# Single and paired replacements in a VHH against Paraferrimonas CyaY

The target is the iron-sulfur cluster assembly protein CyaY from Paraferrimonas, and the binder is a nanobody (VHH). Residues in both are numbered sequentially along the chains shown.

Target sequence: MTDSEFHQVADDFMNRVEHAIDSNELDIDVDRSGNVMTLEFDDGGQLVLNKQEPLHELWLASKLGASHYQYRGDNKDWFDERNQITLDVVLIDMVDKLSGEALDLS

Starting binder sequence: QVQLQESGGGLVQAGGSLRLSCAASGTISRLDAMGWYRQAPGKERELVASIIMDVITDYADSVKGRFTISRDNAKNTVYLQMNSLKPEDTAVYYCAVAEEGVELTDDNWAYWGQGTQVTVSS

Structure prediction before any mutation:
Amino acid sequence: MTDSEFHQVADDFMNRVEHAIDSNELDIDVDRSGNVMTLEFDDGGQLVLNKQEPLHELWLASKLGASHYQYRGDNKDWFDERNQITLDVVLIDMVDKLSGEALDLS
Amino acid sequence: QVQLQESGGGLVQAGGSLRLSCAASGTISRLDAMGWYRQAPGKERELVASIIMDVITDYADSVKGRFTISRDNAKNTVYLQMNSLKPEDTAVYYCAVAEEGVELTDDNWAYWGQGTQVTVSS
């Protein structure tokens, strides 16, 4: 995977998340600056999604911890090999835990 | 294997300031979370501040507005700036780091420093 390909698939995912938040009219403030996308909730809680170009990874962080995802071209998803789970599933779960809102990434 | 070394503790008068540092050395892989705990005599160790990926910070209510956590990833170092110190801040301060992908609780911090004494006189 080239750096350009990495940014394309990472940005596609971040665009998909932002679109889902807008389309579902969720009460989540979205900020994007450089490699970082921040979701801020009503109570001041945050989820941060960060592009890690040297590793071709997406990193997800909150006050509850951090996890790391590699892109799988065959599945067209971001996968955490350590925990055997996709970023979609984790992000949906974390948005529910931090805000009670249902994020639909389909 | 990671080793943590705290520095910057000492004796200070109430209202004063100290800056603690914690340098991580050894085989350093994915140190996603770094934090500071403190333990006063006869009390349980408590979380003072934590930082994840330079962006997510959390503080104990007793230190909010007075303490600031930060990190320098190039040096694998975490800092705690402590302002407006009070006698009740007197404790041994420990730095800790956590493994990636683990929910942060008091029991799952993987590596701990030896501690540095902070004493705040009235």

Structures and binding effects alike are computed, not measured: each effect was predicted by scoring interfaces that were themselves modelled.

## 1. E103G

The first step made the replacement E103G in CDR3 of the binder. In the starting design, E103 sat at the rim of the interface, with only marginal contact to L64 of the target.

The prediction showed essentially no change, and the starting design remained the working design. G103 kept the same marginal contact with L64. Removing a charged side chain probably cost little because that side chain was doing little at the surface.

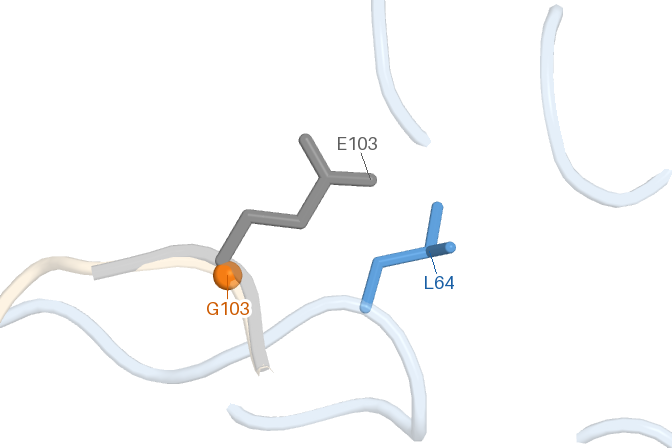
Close-up of E103G near target residue L64, with the old side chain in gray, the new one in orange and the target in blue. Only one of the repeated predictions is pictured each time, with dashes for its possible hydrogen bonds; the description keeps to bonds found in a majority of the models.

## 2. M53S with E103I

Two replacements were made together: M53S in CDR2 and E103I in CDR3. M53 lay against W59, A61 and A66 of the target, whereas E103 made only its slight contact with L64.

The pair ranked worse in silico, so neither replacement was kept. The model did not place the altered interface with confidence, which leaves no reliable new contacts to describe. Serine is smaller and more polar than methionine, so a weaker fit against W59 and the two alanines is a reasonable inference, but E103I was not tested alone and may have contributed.

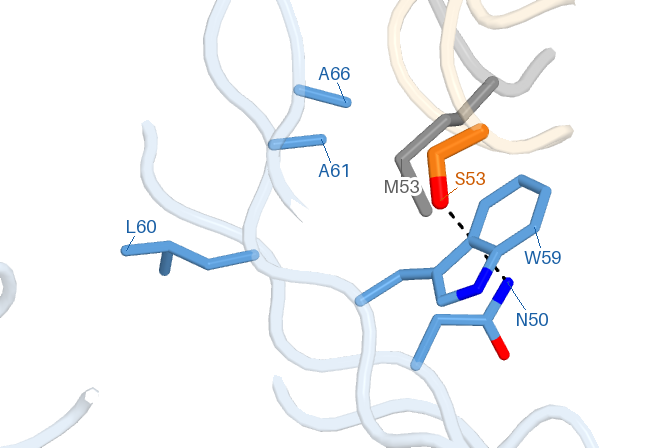
Close-up of M53S with target residues N50, W59, L60, A61 and A66.

## 3. I52S with E99Q

This step combined I52S in CDR2 with E99Q in CDR3. I52 packed against K63 and G65 of the target. E99 was close to R82, though only just in contact.

The double replacement came out behind in the prediction, and the working design was unchanged. Again the model gave no trustworthy placement for the new side chains. I52S removes nonpolar bulk and E99Q removes a negative charge near a positive one; either could have hurt, and the pairing cannot say which did.

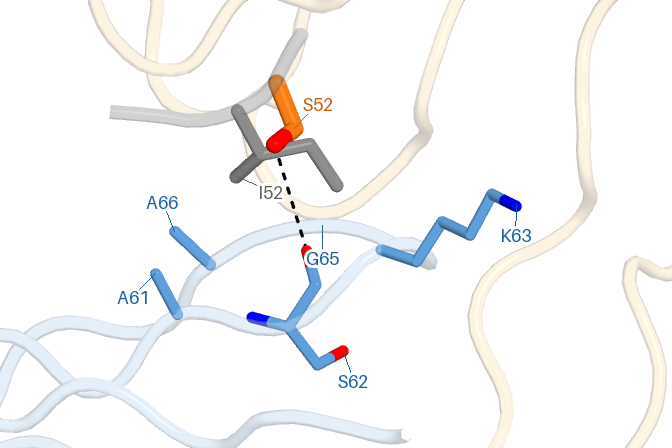
Close-up of I52S with target residues A61, S62, K63, G65 and A66.

## 4. E103F

Position 103 was changed again, this time by E103F. As before, the glutamate being replaced had only a light contact with L64.

The result was level with the working design, which was retained. F103 reached a different part of the target, packing on V90 and M94, and L104 of the binder now packed on L64. Against that, the backbone hydrogen bond between G101 and A66 disappeared, with G101 bonding to N83 instead. New aromatic contact may have been offset by this rearrangement.

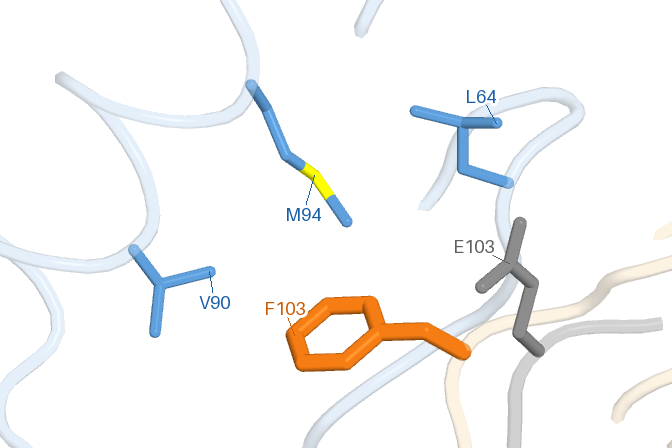
Close-up of E103F with target residues L64, V90 and M94.

## 5. I56T

The replacement I56T altered a CDR2 residue with broad contact. I56 packed on Q46, V48, A61, S62 and K63, a largely strand-borne patch of the target.

I56T underperformed the working design in silico and was not carried forward. No confident placement was obtained for T56. Threonine is smaller than isoleucine and has a polar hydroxyl, so a likely reason is poorer nonpolar packing beside V48 and A61.

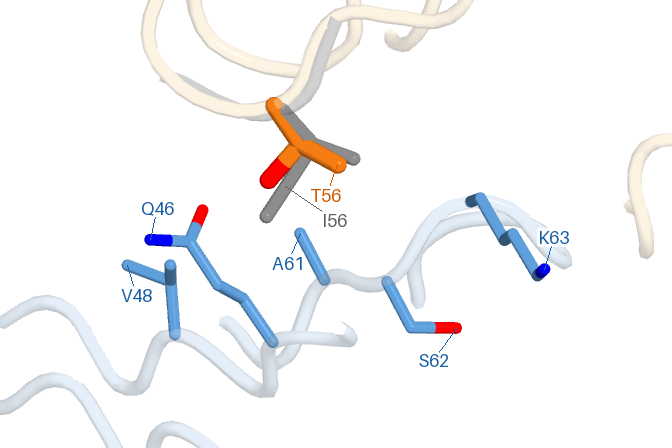
Close-up of I56T, laid onto the earlier design's pose, with target residues Q46, V48, A61, S62 and K63.

## 6. I56V

The same CDR2 position was then given a different side chain, I56V. The isoleucine it replaced still spanned Q46, V48, A61, S62 and K63.

I56V ranked better than its parent and became the working design. V56 kept V48, A61 and S62 but no longer packed on Q46 or K63. Elsewhere, I52 moved its packing from K63 to A66, D58 packed on K63, and V102 packed on N83. Valine stays nonpolar while being slightly smaller, which may suit this patch, although the shifts around it could matter as much.

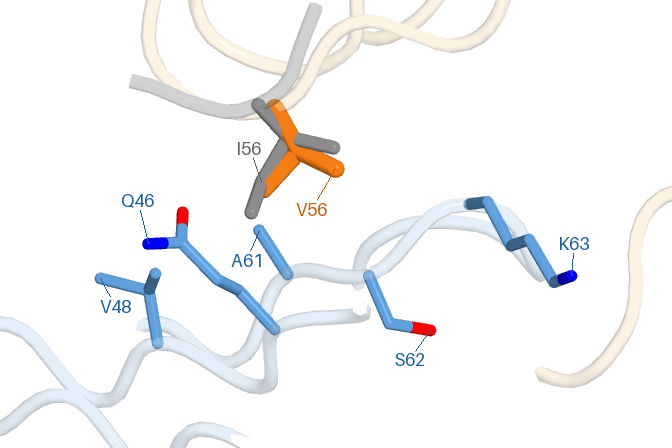
Close-up of I56V with target residues Q46, V48, A61, S62 and K63.

## 7. M53K with V102I

Starting from the design with V56, this step paired M53K in CDR2 with V102I in CDR3. M53 now packed on W59, A61, A66 and H68 of the target, and V102 packed on N83 and V90.

The pair brought a large predicted loss, and the working design stood. The model had no confident position for either new residue. Lysine places a positive charge where a nonpolar side chain had been, a plausible cause of trouble beside W59 and the alanines, but the part played by V102I remains unresolved.

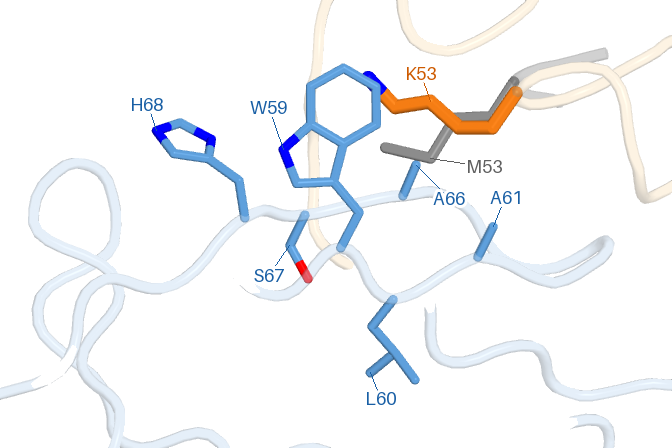
Close-up of M53K with target residues W59, L60, A61, A66, S67 and H68.

## 8. G101T with V102L

Two neighbouring CDR3 residues were replaced together, G101T and V102L. G101 contributed a backbone-to-backbone hydrogen bond with A66, while V102 packed on N83 and V90.

This pair came out far ahead in the prediction, and both replacements entered the working design. T101 preserved the backbone bond to A66, and L102 kept the packing on N83 and V90. E103 also gained a backbone hydrogen bond with L64, while its salt bridge with K97 was lost. Leucine's extra nonpolar bulk may help beside V90, but the gain cannot be divided between the two replacements.

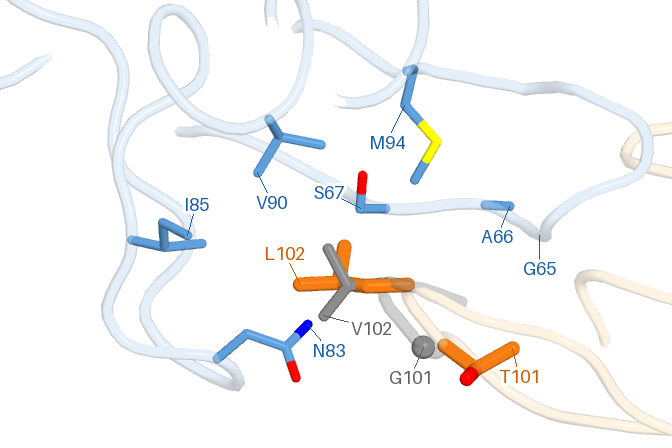
Close-up of G101T and V102L with target residues G65, A66, S67, N83, I85, V90 and M94.

## 9. L104F

The replacement L104F changed another CDR3 residue. L104 held L64 of the target in two ways: through a backbone-to-backbone hydrogen bond and by side-chain packing.

L104F ranked worse, leaving the working design as it was. F104 retained both interactions with L64 and added packing on G65 and A66. However, I52 lost its contact with A66, E100 lost its packing on H68, and E103 lost its backbone bond to L64. The larger aromatic ring may have crowded its neighbours, so more contact at one position did not mean a better interface overall.

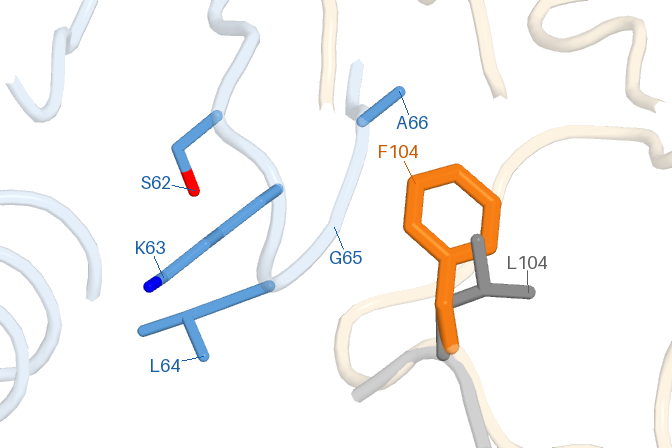
Close-up of L104F with target residues S62, K63, L64, G65 and A66.

## 10. T101W

T101W put a large aromatic side chain at a CDR3 position whose main listed contact was the backbone-to-backbone hydrogen bond with A66.

The replacement fared far worse in silico and was dropped. W101 kept the bond to A66, packed on G65 and A66, and added a side-chain hydrogen bond to the backbone of L64. At the same time, I52 lost its packing on A61 and A66, and D58 lost K63. Tryptophan's bulk probably disturbed the CDR2 contacts, at a cost its own new contacts did not repay.

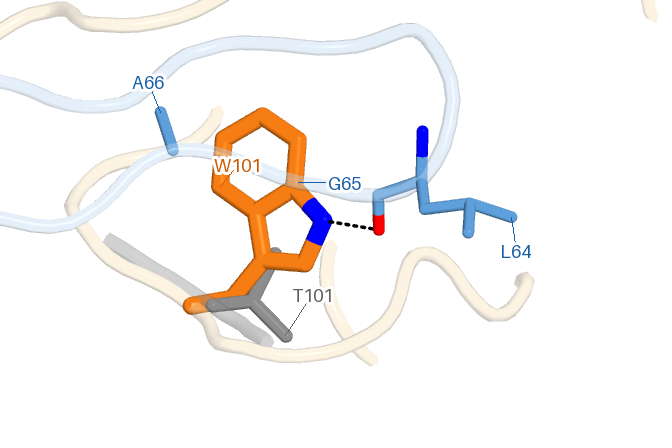
Close-up of T101W with target residues L64, G65 and A66.

## 11. E99W with T101Y

Here E99W and T101Y were introduced together in CDR3. In the working design, E99 formed a salt bridge with R82 of the target, and T101 held its backbone bond to A66.

A large predicted loss followed, and neither replacement was adopted. The model could not settle either aromatic residue confidently. E99W removes the negative charge that paired with R82, while T101Y adds bulk; both are credible causes, and this step does not separate them.

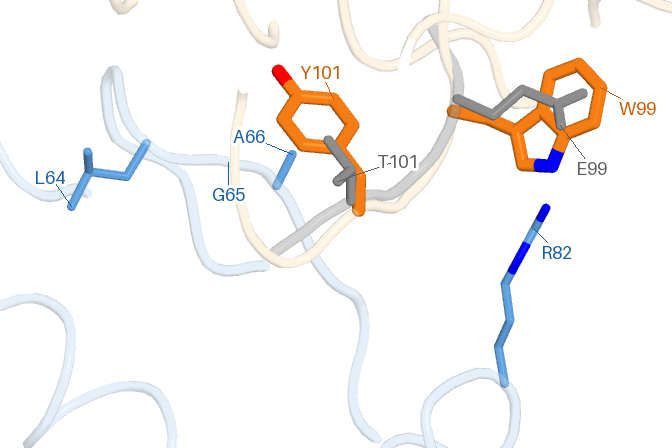
Close-up of E99W and T101Y with target residues L64, G65, A66 and R82.

## 12. E99V

E99V tested the CDR3 glutamate on its own. The residue being replaced made the salt bridge with R82.

The variant landed far behind the working design, which did not change. V99 had no steady contact with the target. E100 took over a salt bridge with R82 but lost its packing on S67 and H68. The likely reason is that valine cannot supply the negative charge that E99 offered R82, and the shift of E100 did not make up for it.

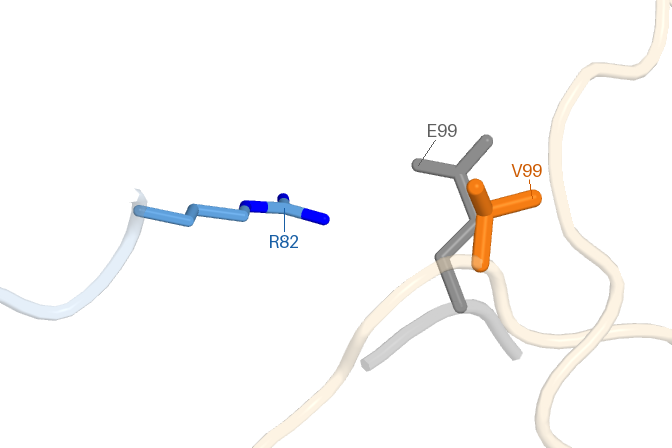
Close-up of E99V with target residue R82.

## 13. E100T

The next CDR3 residue was altered by E100T. E100 packed on S67, H68 and R82 and hydrogen-bonded to N83, but it also lay close to D80, which carries the same negative charge.

E100T was predicted to bind less well than the working design and was set aside. T100 still packed on S67, H68 and R82, and it formed a hydrogen bond to H68. The bond to N83 was gone, as was E103's backbone bond to L64. Threonine relieves the repulsion from D80 but also gives up a negative charge near R82, which may be the greater loss.

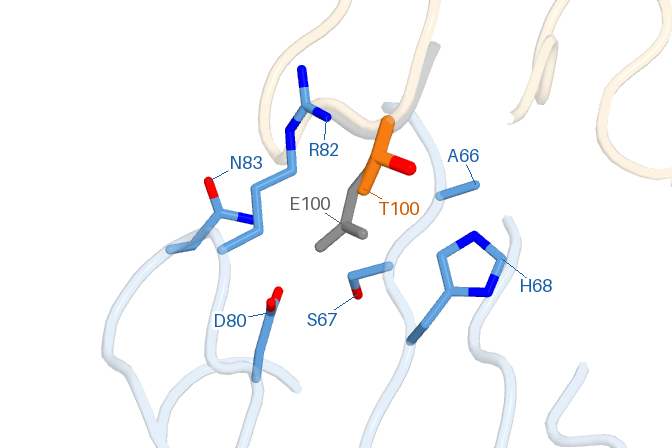
Close-up of E100T with target residues A66, S67, H68, D80, R82 and N83.

## 14. D32S

Attention moved to CDR1 with D32S. D32 packed on A66 and H68 of the target and hydrogen-bonded to H68.

D32S outperformed its parent in the prediction and was carried forward. S32 itself had no steady target contact. Instead, L31 packed on W59 and A66, and R30 packed on W59 after giving up its salt bridge with E57 and its contacts with H68. The gain may therefore come from the nonpolar contact made by L31 rather than from anything serine does directly.

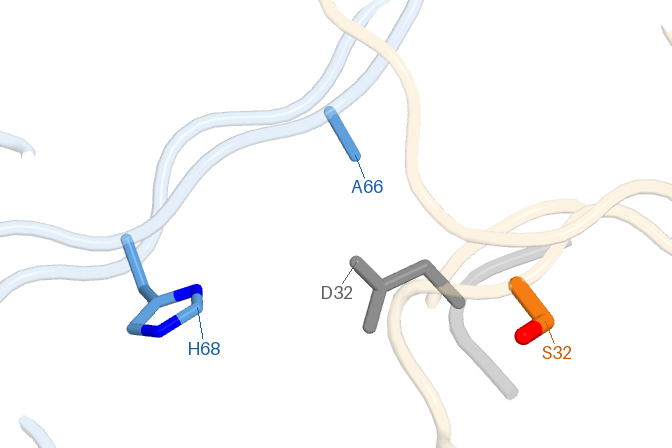
Close-up of D32S with target residues A66 and H68.

## 15. V56Y

With S32 in place, V56Y returned to the CDR2 patch. V56 packed on V48, A61 and S62.

The outcome was a steep predicted loss, so valine stayed. Y56 packed on the same three target residues, and E103 regained a salt bridge with K97. The contact list does not account for the size of the drop. Tyrosine is much larger than valine and adds a polar hydroxyl, so a poorer fit is the most that can be inferred.

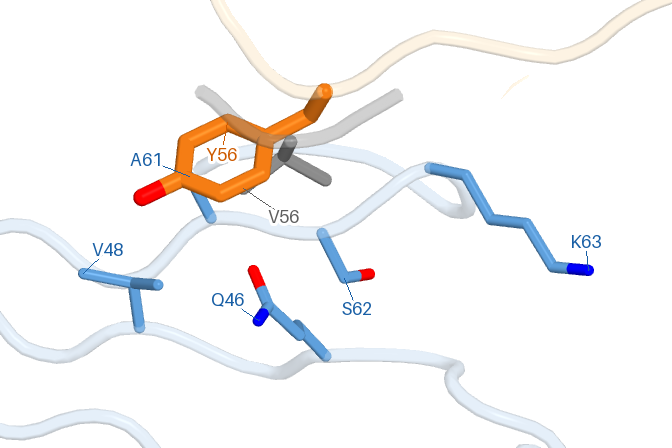
Close-up of V56Y with target residues Q46, V48, A61, S62 and K63.

## 16. L31F

L31F replaced the CDR1 leucine that packed on W59, A66 and H68.

It ranked far worse, and the working design was kept. F31 held all three contacts and added S67. Meanwhile, E100 lost its packing on A66 and S67 and its side-chain hydrogen bond to the backbone of H68. The larger ring may have displaced E100 from the surface they share.

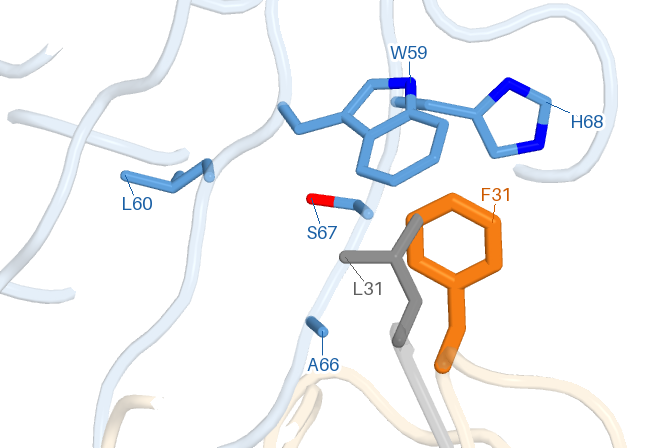
Close-up of L31F with target residues W59, L60, A66, S67 and H68.

## 17. L104N

L104N placed a polar side chain in CDR3 where L104 had made a backbone-to-backbone hydrogen bond with L64.

In silico this was another large step down, and it was not retained. N104 had no steady contact with the target, and the bond to L64 was lost. In CDR1, L31 lost W59 and A66, while R30 returned to E57 and H68. Asparagine's polarity probably suits this nonpolar setting poorly, though the wider shift may also have contributed.

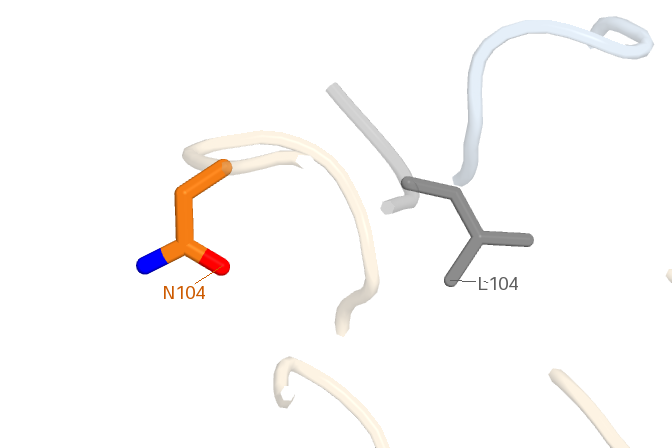
Close-up of L104N, with the old binder laid onto the new pose and no target residue close enough to be drawn.

## 18. L31V

L31V made a smaller change at the CDR1 leucine, which packed on W59, A66 and H68.

The variant finished far behind in the prediction, and L31 remained. V31 still packed on W59 and A66 but no longer reached H68. Valine is shorter than leucine, so lost reach is the likely reason.

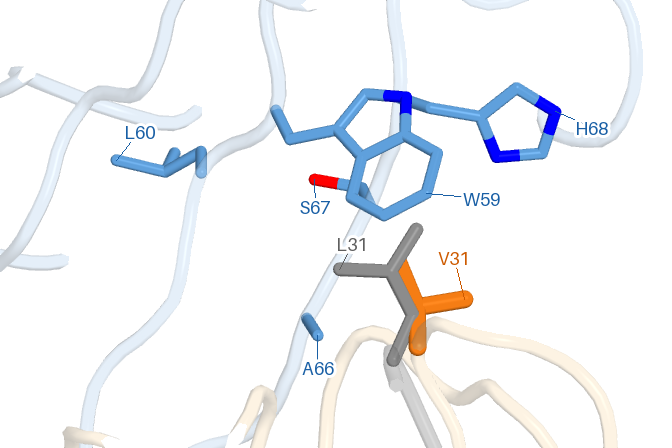
Close-up of L31V with target residues W59, L60, A66, S67 and H68.

## Final design

The best design overall was the one reached at step 14, carrying I56V, G101T, V102L and D32S. It ranked far better than the starting design, and its modelled interface was confident.

Final binder sequence: QVQLQESGGGLVQAGGSLRLSCAASGTISRLSAMGWYRQAPGKERELVASIIMDVVTDYADSVKGRFTISRDNAKNTVYLQMNSLKPEDTAVYYCAVAEETLELTDDNWAYWGQGTQVTVSS

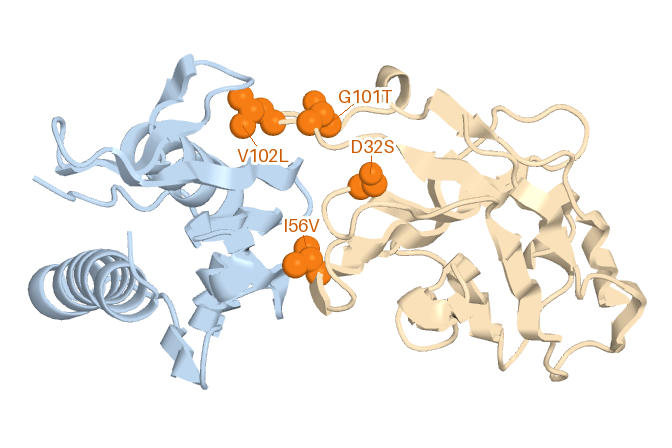
The whole final complex, with the target pale blue, the binder pale orange and the side chains that differ from the start shown as orange spheres.

## What this target wants from a binder

The predictions favor a compact nonpolar surface from CDR1 and CDR2 against the target's strands. At position 31, leucine packs on W59, A66 and H68; both the larger phenylalanine and the shorter valine ranked far worse. At 56, valine suits V48, A61 and S62 better than isoleucine, threonine or tyrosine. Methionine at 53 and isoleucine at 52 also appear worth keeping nonpolar, but their polar or charged replacements were tested only in pairs.

In CDR3, the predictions favor negative charge at 99 and 100, near R82. The case is clearest for E99, where valine alone brought a large loss. Leucine is preferred at 104, beside L64, over phenylalanine or asparagine. Threonine at 101 and leucine at 102 succeeded together, so their separate merits are unknown; tryptophan at 101 is best avoided. Position 103 tolerated glycine and phenylalanine, making it a weak lever. At 32, serine was favored over aspartate despite touching nothing steadily.

The wider lesson is that added contacts did not guarantee a better prediction. Bulky aromatic residues at 31, 101 and 104 gained contacts of their own while neighbouring residues lost theirs.